# Editing a nanobody against a FAS1-like dehydratase domain-containing protein

The target was a FAS1-like dehydratase domain-containing protein from Sphingomonadales.

Target sequence: MTMQAMPDDLADWIGVLLITSDAAAVVEHGAIQGFAAAIEDGNPLYWDEQAAKPITGGIIAPPALLSAWTRPDRWSPAAVSVARPLELHFRLKERLGYPNAIVASASTEYLEPARPGDRICAEQQLAQLGPVVETRLGKGRYWTLLVHYRRDDGELLGTESLTFFGYGKKAR

Starting nanobody, numbered sequentially along the chain: QVQLVETGGGLVQPGGSLRLSCTASGFKFRKYATTWYRQAPGKQRELVAVIGPSGGQTNYTDSVRGRFTISRDNTKNMVYLQMNSLKPEDTAVYYCNVVASDSWGQGTQVTVSS

In silico complex, binder last:
Amino acid sequence: MTMQAMPDDLADWIGVLLITSDAAAVVEHGAIQGFAAAIEDGNPLYWDEQAAKPITGGIIAPPALLSAWTRPDRWSPAAVSVARPLELHFRLKERLGYPNAIVASASTEYLEPARPGDRICAEQQLAQLGPVVETRLGKGRYWTLLVHYRRDDGELLGTESLTFFGYGKKAR
Amino acid sequence: QVQLVETGGGLVQPGGSLRLSCTASGFKFRKYATTWYRQAPGKQRELVAVIGPSGGQTNYTDSVRGRFTISRDNTKNMVYLQMNSLKPEDTAVYYCNVVASDSWGQGTQVTVSS
């Protein structure tokens, strides 16, 4: 078998959904309240069904939890102690050969709130892969991922955009 | 471990058709986009087609657009490449790959000649 030289531009991957969650995560009412309590957020949309009903049609999850629902457990008895969100990021980092990466920017567009009982998947997409550039951190590349958070009925709840800078690549 | 096995290659005349198959095992196939690549003698491996995890998104390199169709069956852990209107320049070893994997199969030879 000949060693594979993969194209570094990955242009044919742009705009294609690449990785999705294995199983949908369930939005749990107790988790909403636990989070809201931990940050001392008394917004009645998270606590009070009667107050929420005329505004949002019932209890909603705080938008800040959107990315948390599909996060793998930090630990479980059957797994290695470190679970990694954003699998596509780490696969790209490894594929492109960058030992280091930092988040250069992050933003989230919220479209529809998550609600107790919703089942959500995270769908990962490569939006951009920049050329090799020189920076204060050395030679590296930027890449932008989109994570689409979708209810299992197809409704898009929001999209997180994360731009990374990978650097520190060894010559061989 | 991730395993990918390509089948369906062969010798075919110009204008003919072949259907390639790739069987995937050792991972959650339905989580990942899958690609077909090809490598002609003396050339770099090049992308042919890509299909998203659900099968709804596809893309093709320009030289095969309209002639080749990528598809997948998540219940059987298989991805396919239907190749129609084959040309001599399509002669290559064809490989499937999964975007989140660095594993490769042995590939399947497609030869298009009169």
């Amino acid at each position: 078998m000949t060693m594979q030289a993969m194209p570094d531009d990955l242009a044919d991957w742009i705009g294609v959904l690449l990785i999705t969650s294995d199983a949908a995560a369930v939005v749990e009412h107790g988790a909403i309240q636990g989070f809201a309590a931990a940050i001392e957020d008394g917004n009645p949309l998270y606590w009070d069904e009667q107050a929420a009903k005329p505004i949002t049609g019932g209890i909603i999850a705080p938008p800040a939890l959107l990315s948390a629902w599909t996060r793998p457990d930090r630990w479980s008895p059957a797994a290695v102690s470190v679970a990694r969100p954003l699998e596509l990021h780490f696969r790209l980092k490894e594929r492109l050969g960058y030992p280091n990466a930092i988040v250069a920017s992050a933003s989230t567009e919220y479209l529809e709130p998550a609600r107790p009982g919703d089942r959500i998947c995270a769908e990962q997409q490569l939006a951009q892969l920049g050329p090799v550039v020189e920076t204060r951190l050395g030679k590296g590349r930027y890449w932008t991922l989109l994570v689409h958070y979708r209810r299992d009925d197809g409704e898009l709840l929001g999209t997180e955009s994360l731009t990374f800078f990978g650097y520190g690549k060894k010559a061989r | 471990q991730v395993q990918l096995v390509e089948t369906g290659g062969g010798l075919v005349q110009p204008g003919g058709s072949l259907r390639l198959s790739c069987t995937a095992s050792g991972f959650k196939f339905r989580k990942y986009a899958t690609t077909w690549y090809r490598q002609a003698p003396g050339k770099q491996r090049e992308l042919v087609a890509v299909i998203g995890p659900s099968g709804g998104q596809t893309n093709y390199t320009d030289s095969v657009r309209g002639r080749f169709t990528i598809s997948r069956d998540n219940t059987k852990n298989m991805v396919y490449l239907q190749m129609n209107s084959l040309k001599p320049e399509d002669t290559a070893v064809y490989y499937c790959n999964v975007v989140a994997s660095d594993s490769w199969g042995q590939g399947t030879q497609v030869t298009v000649s009169s």

All structures and binding outcomes here were predicted from modeled complexes, and none was measured.

## Design 1: G52Y

The G52Y substitution in CDR2 was predicted to reduce affinity for the target sharply. Binder G52 had only grazed target V16 and L17, and with tyrosine there the nanobody could not be placed reliably on the target. Glycine has no side chain and allows unusual backbone angles, so a large ring may have crowded the interface or distorted the loop. The starting nanobody remained the current lead.

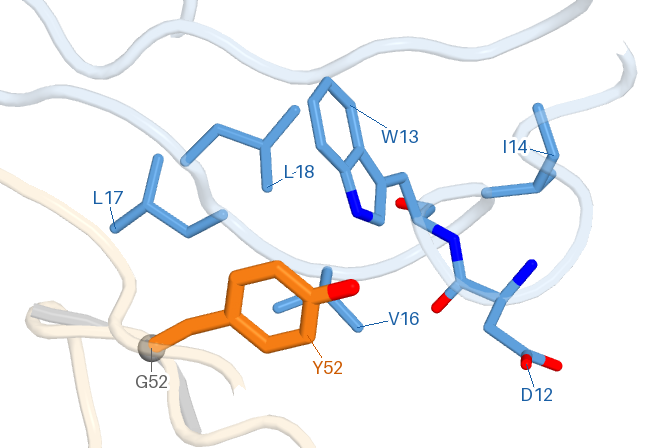
G52Y laid onto the earlier pose near target V16, L17 and L18, with the old residue in gray, the new one in orange and target residues in blue. Only one of the repeated predictions is pictured each time, with dashes for its possible hydrogen bonds; the text follows the consensus of the predictions, so the two can differ.

## Design 2: K28T

With K28T in place in CDR1, the binder appeared to match the current lead in predicted affinity. Binder K28 had rested against target D22 and formed a salt bridge with it, whereas the short, uncharged threonine scarcely reached it. Binder R30 gained a salt bridge to the same aspartate, which may have made up for the loss. The edit was not kept.

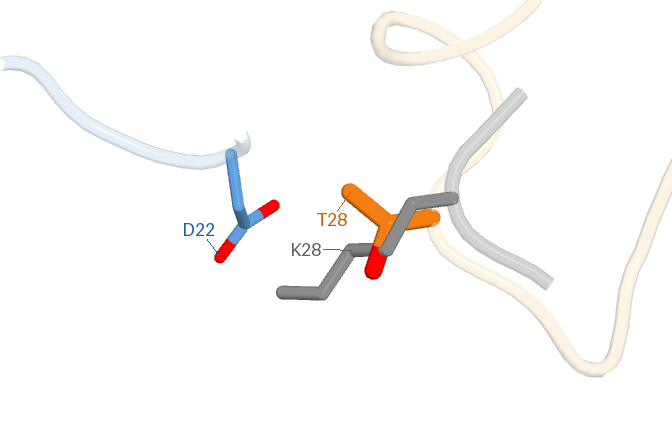
K28T beside target D22.

## Design 3: V50Y/P53F

For the modeled complex, the CDR2 variant V50Y/P53F was a strongly affinity-reducing change. Binder V50 had sat against target V16, and binder P53 against target L17 and L18. The variant gave no dependable binding pose. The aromatic rings may have been too bulky, or the loop may have needed proline's rigidity, but neither edit could be blamed individually. Both were discarded.

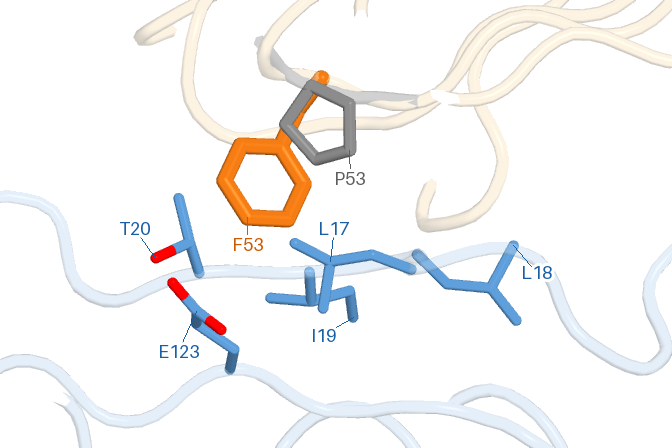
P53F laid onto the earlier pose, near target L17, L18, I19 and T20.

## Design 4: Y32D/V50L

The Y32D/V50L substitutions lowered the computed affinity. In CDR1, binder Y32 had lain against target I19 and E87 and hydrogen-bonded to E87. Aspartate exchanged those contacts for a salt bridge with target R91, while the bridges from binder K28 to target D22 and from binder K31 to target E87 disappeared. In CDR2, L50 contacted target V16 as valine had.

The new charge pair probably could not repay the losses across CDR1, although the paired edits left the cause open. The current lead was unchanged.

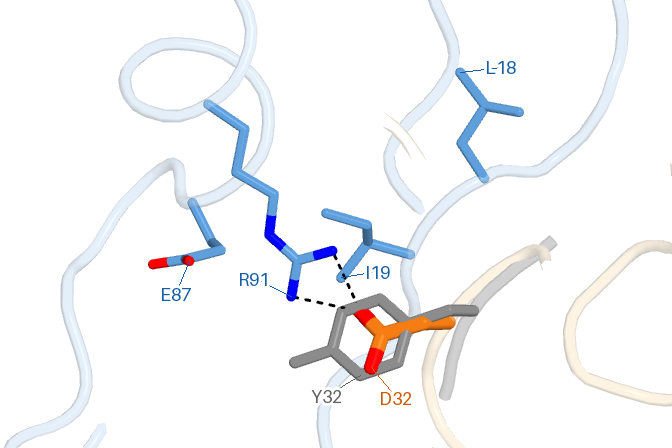
Y32D among target I19, E87 and R91.

## Design 5: A100L

With A100L in CDR3, the binder was predicted to outbind the current lead. Binder A100 had contacted target R91 and made a backbone hydrogen bond to it. Leucine gave up that bond but lay against R91, L92 and R95 of the target helix. Elsewhere, binder V50 gained contact with target W13, and binder P53 with target I19.

Arginine carries its charge at the end of a hydrocarbon stem, so arginines beside a leucine can offer a sizable nonpolar surface. The longer side chain likely covered a patch that alanine could not reach. The A100L design became the current lead.

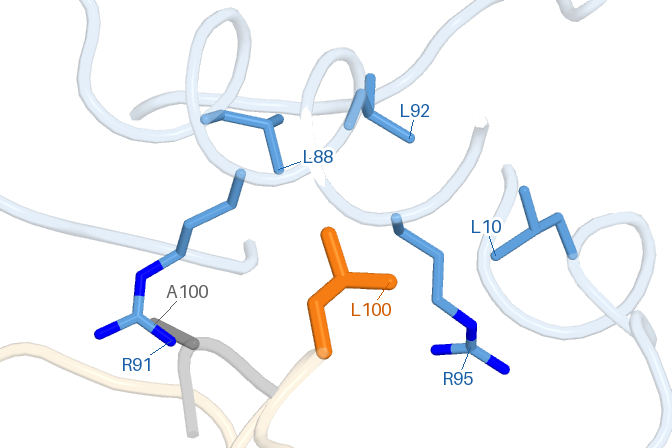
A100L near target L10, R91, L92 and R95, with the old binder laid onto the new pose.

## Design 6: Y32W/S101T

In the modeled complex, Y32W/S101T was an affinity-reducing change. Tryptophan in CDR1 preserved the contacts that tyrosine made with target I19, E87 and R91 in the current lead, but lost the hydrogen bond to E87. In CDR3, binder S101 had only brushed target R91, and threonine was similarly peripheral to R91 and R95.

Binder K31 gained a salt bridge to target D22 and binder L100 reached target W13, while framework W104 lost contact with target M6. The missing tyrosine hydroxyl was a plausible cause of the decline, though not an isolated one. Neither edit was retained.

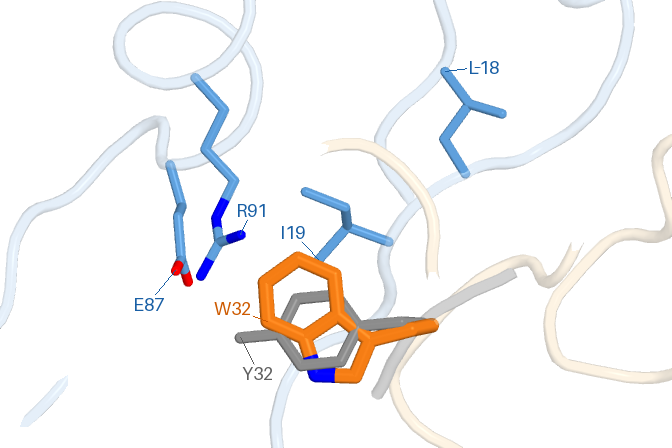
Y32W against target I19, E87 and R91.

## Design 7: R30Y/Y32W

The CDR1 substitutions R30Y/Y32W weakened predicted binding. Binder R30 had made only glancing contact with target T20 and D22, and tyrosine added a hydrogen bond to D22. Binder W32 again covered target I19, E87 and R91 without hydrogen-bonding to E87, and binder K31 lost its salt bridge to that glutamate.

Both designs containing W32 had thus kept the ring contacts, lost the same bond and fallen behind, suggesting that aromatic bulk alone did not replace tyrosine. The A100L design stayed the current lead.

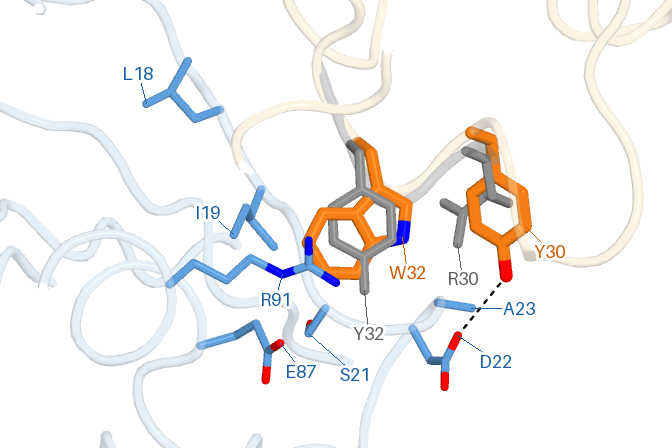
R30Y and Y32W with target D22, I19, E87 and R91.

## Design 8: K31R/Y32I

With K31R/Y32I in CDR1, the binder was expected to underperform the current lead by a wide margin. Binder R31 kept the backbone-to-backbone hydrogen bond with target T20, but its salt bridge went to target D22 instead of E87. Binder I32 only skimmed target L18 and R91, losing tyrosine's close contacts and its hydrogen bond.

Isoleucine is shorter than tyrosine, branches near the backbone and has no polar tip, so it probably could not span the same surface. The arginine may also have contributed, and both edits were dropped.

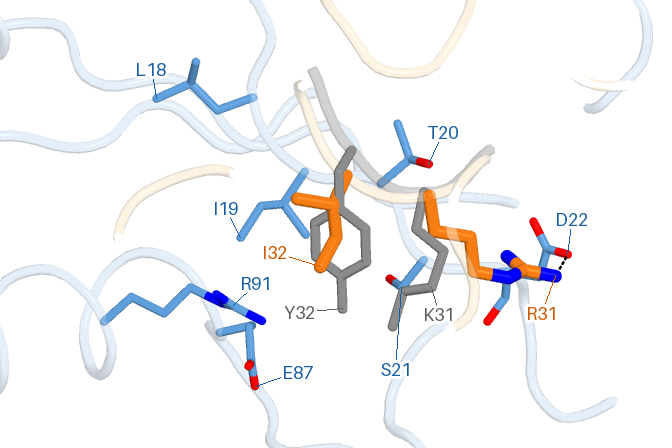
K31R and Y32I near target I19, T20, D22, E87 and R91.

## Design 9: K31N/V50L

For the binder modeled with its target, K31N/V50L was an affinity-enhancing change. In CDR1, asparagine gave up lysine's contact with target D22 and its salt bridge to target E87. It kept the backbone pairing with target T20 and added a further hydrogen bond and close contact there. In CDR2, L50 touched target W13 and V16, as valine had in the current lead. Some contacts lapsed elsewhere, including that of binder P53 with target I19.

A short amide may suit the nearby threonine on the target strand, and leucine may fill the hydrophobic space more fully. V50L had also appeared in an unfavorable pair with Y32D, and neither K31N nor V50L was tested alone, so the gain could not be apportioned. Both joined A100L in the current lead.

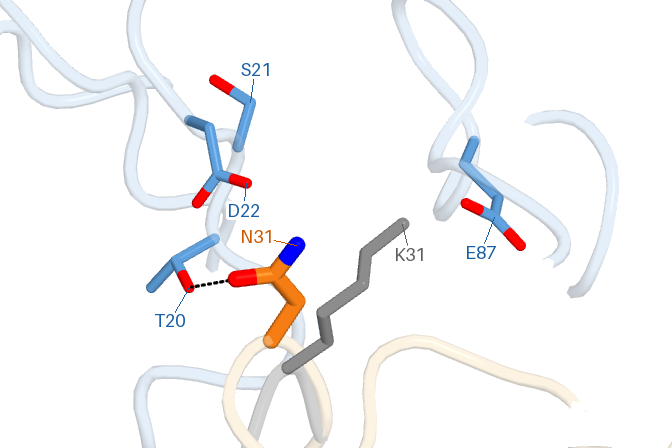
K31N beside target T20, D22 and E87.

## Design 10: N31L/V99G

The N31L/V99G substitutions greatly reduced predicted affinity. Binder N31 in CDR1 had hydrogen-bonded to target T20. Binder V99 in CDR3 had nestled among target W13, L18 and I19, with a backbone hydrogen bond to target R91.

No trustworthy pose emerged, so any explanation was tentative. Leucine has no side-chain group for hydrogen bonding, while glycine would remove a hydrophobic contact surface and could loosen CDR3. The pair was set aside.

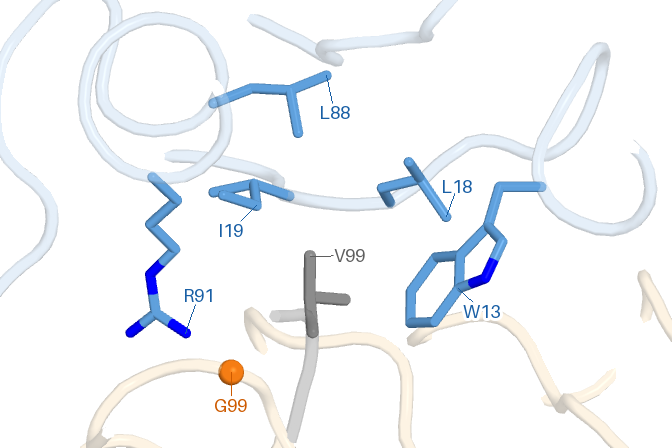
V99G laid onto the earlier pose, among target W13, L18, I19 and R91.

## Design 11: Q57E/V99L

With Q57E/V99L in place, the binder fell short of the current lead in computed affinity. In CDR2, Q57 had hydrogen-bonded to the backbone of target G15 and L17, and glutamate kept only the bond to L17. Glutamine's amide can both donate and accept hydrogen bonds, whereas a carboxylate only accepts, which may explain the lost bond.

In CDR3, L99 had the same target partners as valine, although its different shape might have fitted less well. Either edit could have been responsible, and neither was carried forward.

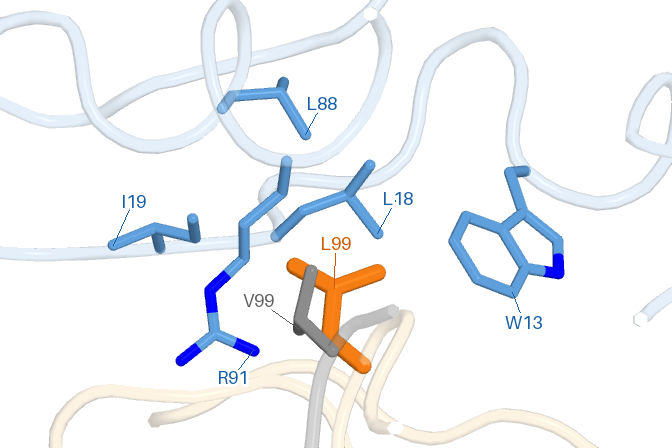
V99L among target W13, L18, I19 and R91.

## Design 12: L50T

In the predicted complex, the CDR2 edit L50T was an affinity-reducing change. Leucine had pressed against target W13 and V16, which the smaller, more polar threonine hardly reached. Binder T35 also lost contact with target W13, and binder R45 with target M6, though binder L47 gained contact with W13. This single edit supported a need for a medium-sized hydrophobic side chain here, without showing whether leucine surpassed valine. L50 was retained.

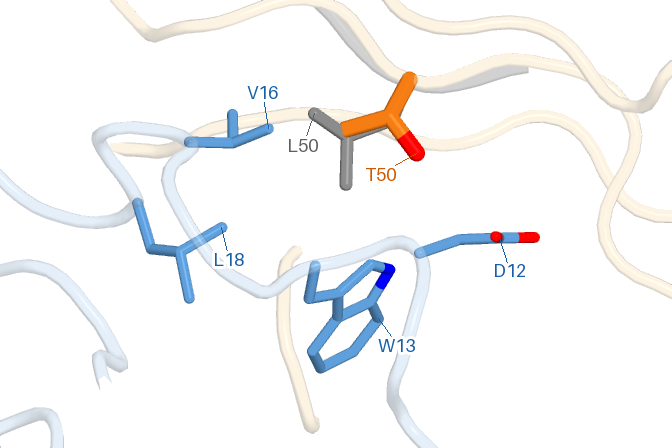
L50T next to target W13 and V16.

## Design 13: Y32I

The Y32I substitution in CDR1 reduced modeled affinity. Isoleucine still contacted target I19 and R91, but lost both the contact and the hydrogen bond with target E87. New hydrogen bonds from binder N31 to target D22 and from binder Y37 to target D9 apparently did not compensate.

Every replacement tried for Y32 had removed the bond to E87, and this design showed a predicted cost with no second edit involved. Tyrosine's reach and hydroxyl probably both mattered, and it stayed in the current lead.

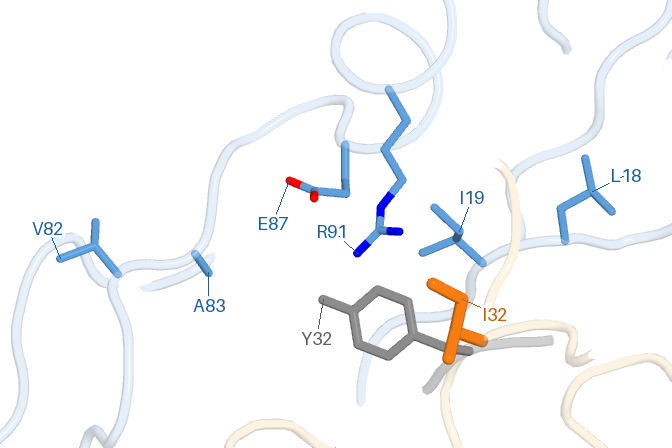
Y32I with target I19, E87 and R91.

## Design 14: K28R

With K28R in CDR1, the binder was predicted to bind about as well as the current lead. Arginine preserved the salt bridge to target D22 and added a backbone-to-backbone hydrogen bond with S81 in a target loop. The contacts did not explain why that bond brought no clear benefit. Together with K28T, the result suggested a tolerant position. The edit was not adopted.

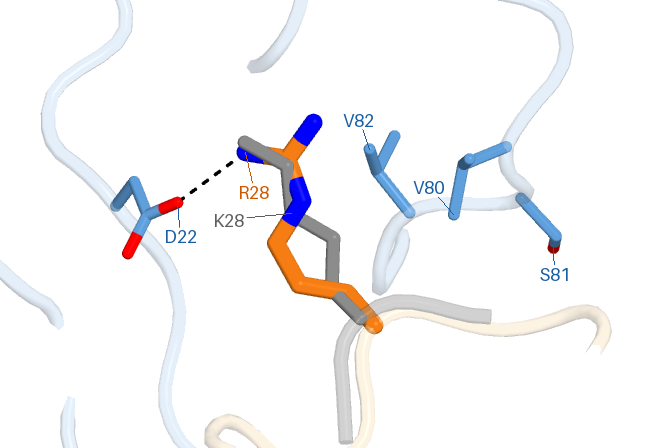
K28R near target D22 and S81.

## Design 15: F27Y/D102G

For the computed complex, F27Y/D102G was an affinity-neutral change. In CDR1, F27 had lightly touched target V80 and S81, and tyrosine made no lasting contact. In CDR3, glycine removed the negative charge of binder D102 from the vicinity of target E94 but formed no stable contact of its own. Binder R45 also lost contact with target M6. The repulsion may have been weak, or the benefit of removing it may have been offset. The current lead was kept.

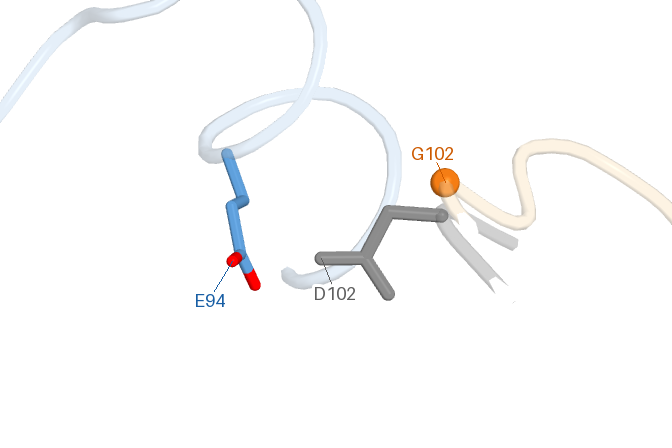
D102G near target E94.

## The final design: K31N/V50L/A100L

The best design carried K31N/V50L/A100L and was predicted to bind far better than the starting nanobody. Its interface was modeled with moderate confidence.

Final sequence: QVQLVETGGGLVQPGGSLRLSCTASGFKFRNYATTWYRQAPGKQRELVALIGPSGGQTNYTDSVRGRFTISRDNTKNMVYLQMNSLKPEDTAVYYCNVVLSDSWGQGTQVTVSS

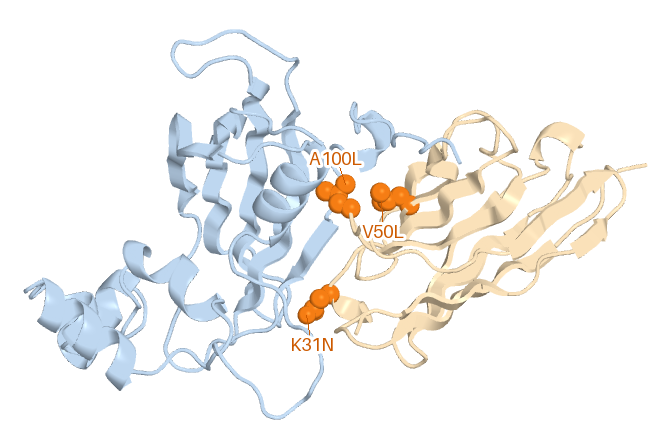
The whole final complex, with the target in pale blue, the binder in pale orange and the side chains changed by K31N/V50L/A100L as orange spheres.

## What this target wants from a binder

The predictions favored medium-sized aliphatic side chains on the target's nonpolar surfaces. Binder L50 covered target W13 and V16, binder V99 met target W13, L18 and I19, and binder L100 lay against target L10, R91, L92 and R95. Leucine at position 100 was the only gain traced to a single edit.

Around these contacts, the models favored well-placed hydrogen bonds. The backbones of binder residues 31 and 33 paired with the target strand at T20 and L18, and tyrosine at binder position 32 reached target E87. The best design also had neutral amides at binder positions 31 and 57, bonding to target T20 and to the backbone of target G15 and L17, though the evidence for both came from paired edits. Charge at binder positions 28 and 102 seemed to matter little.

The predictions argued against replacing binder Y32, putting a small polar residue at position 50 or adding a large ring at G52. Less directly, they also disfavored aromatic residues at binder positions 50 and 53 together, and moving away from valine at 99. A new salt bridge or hydrogen bond did not by itself signal stronger predicted binding, and had to be weighed against the contacts lost with it.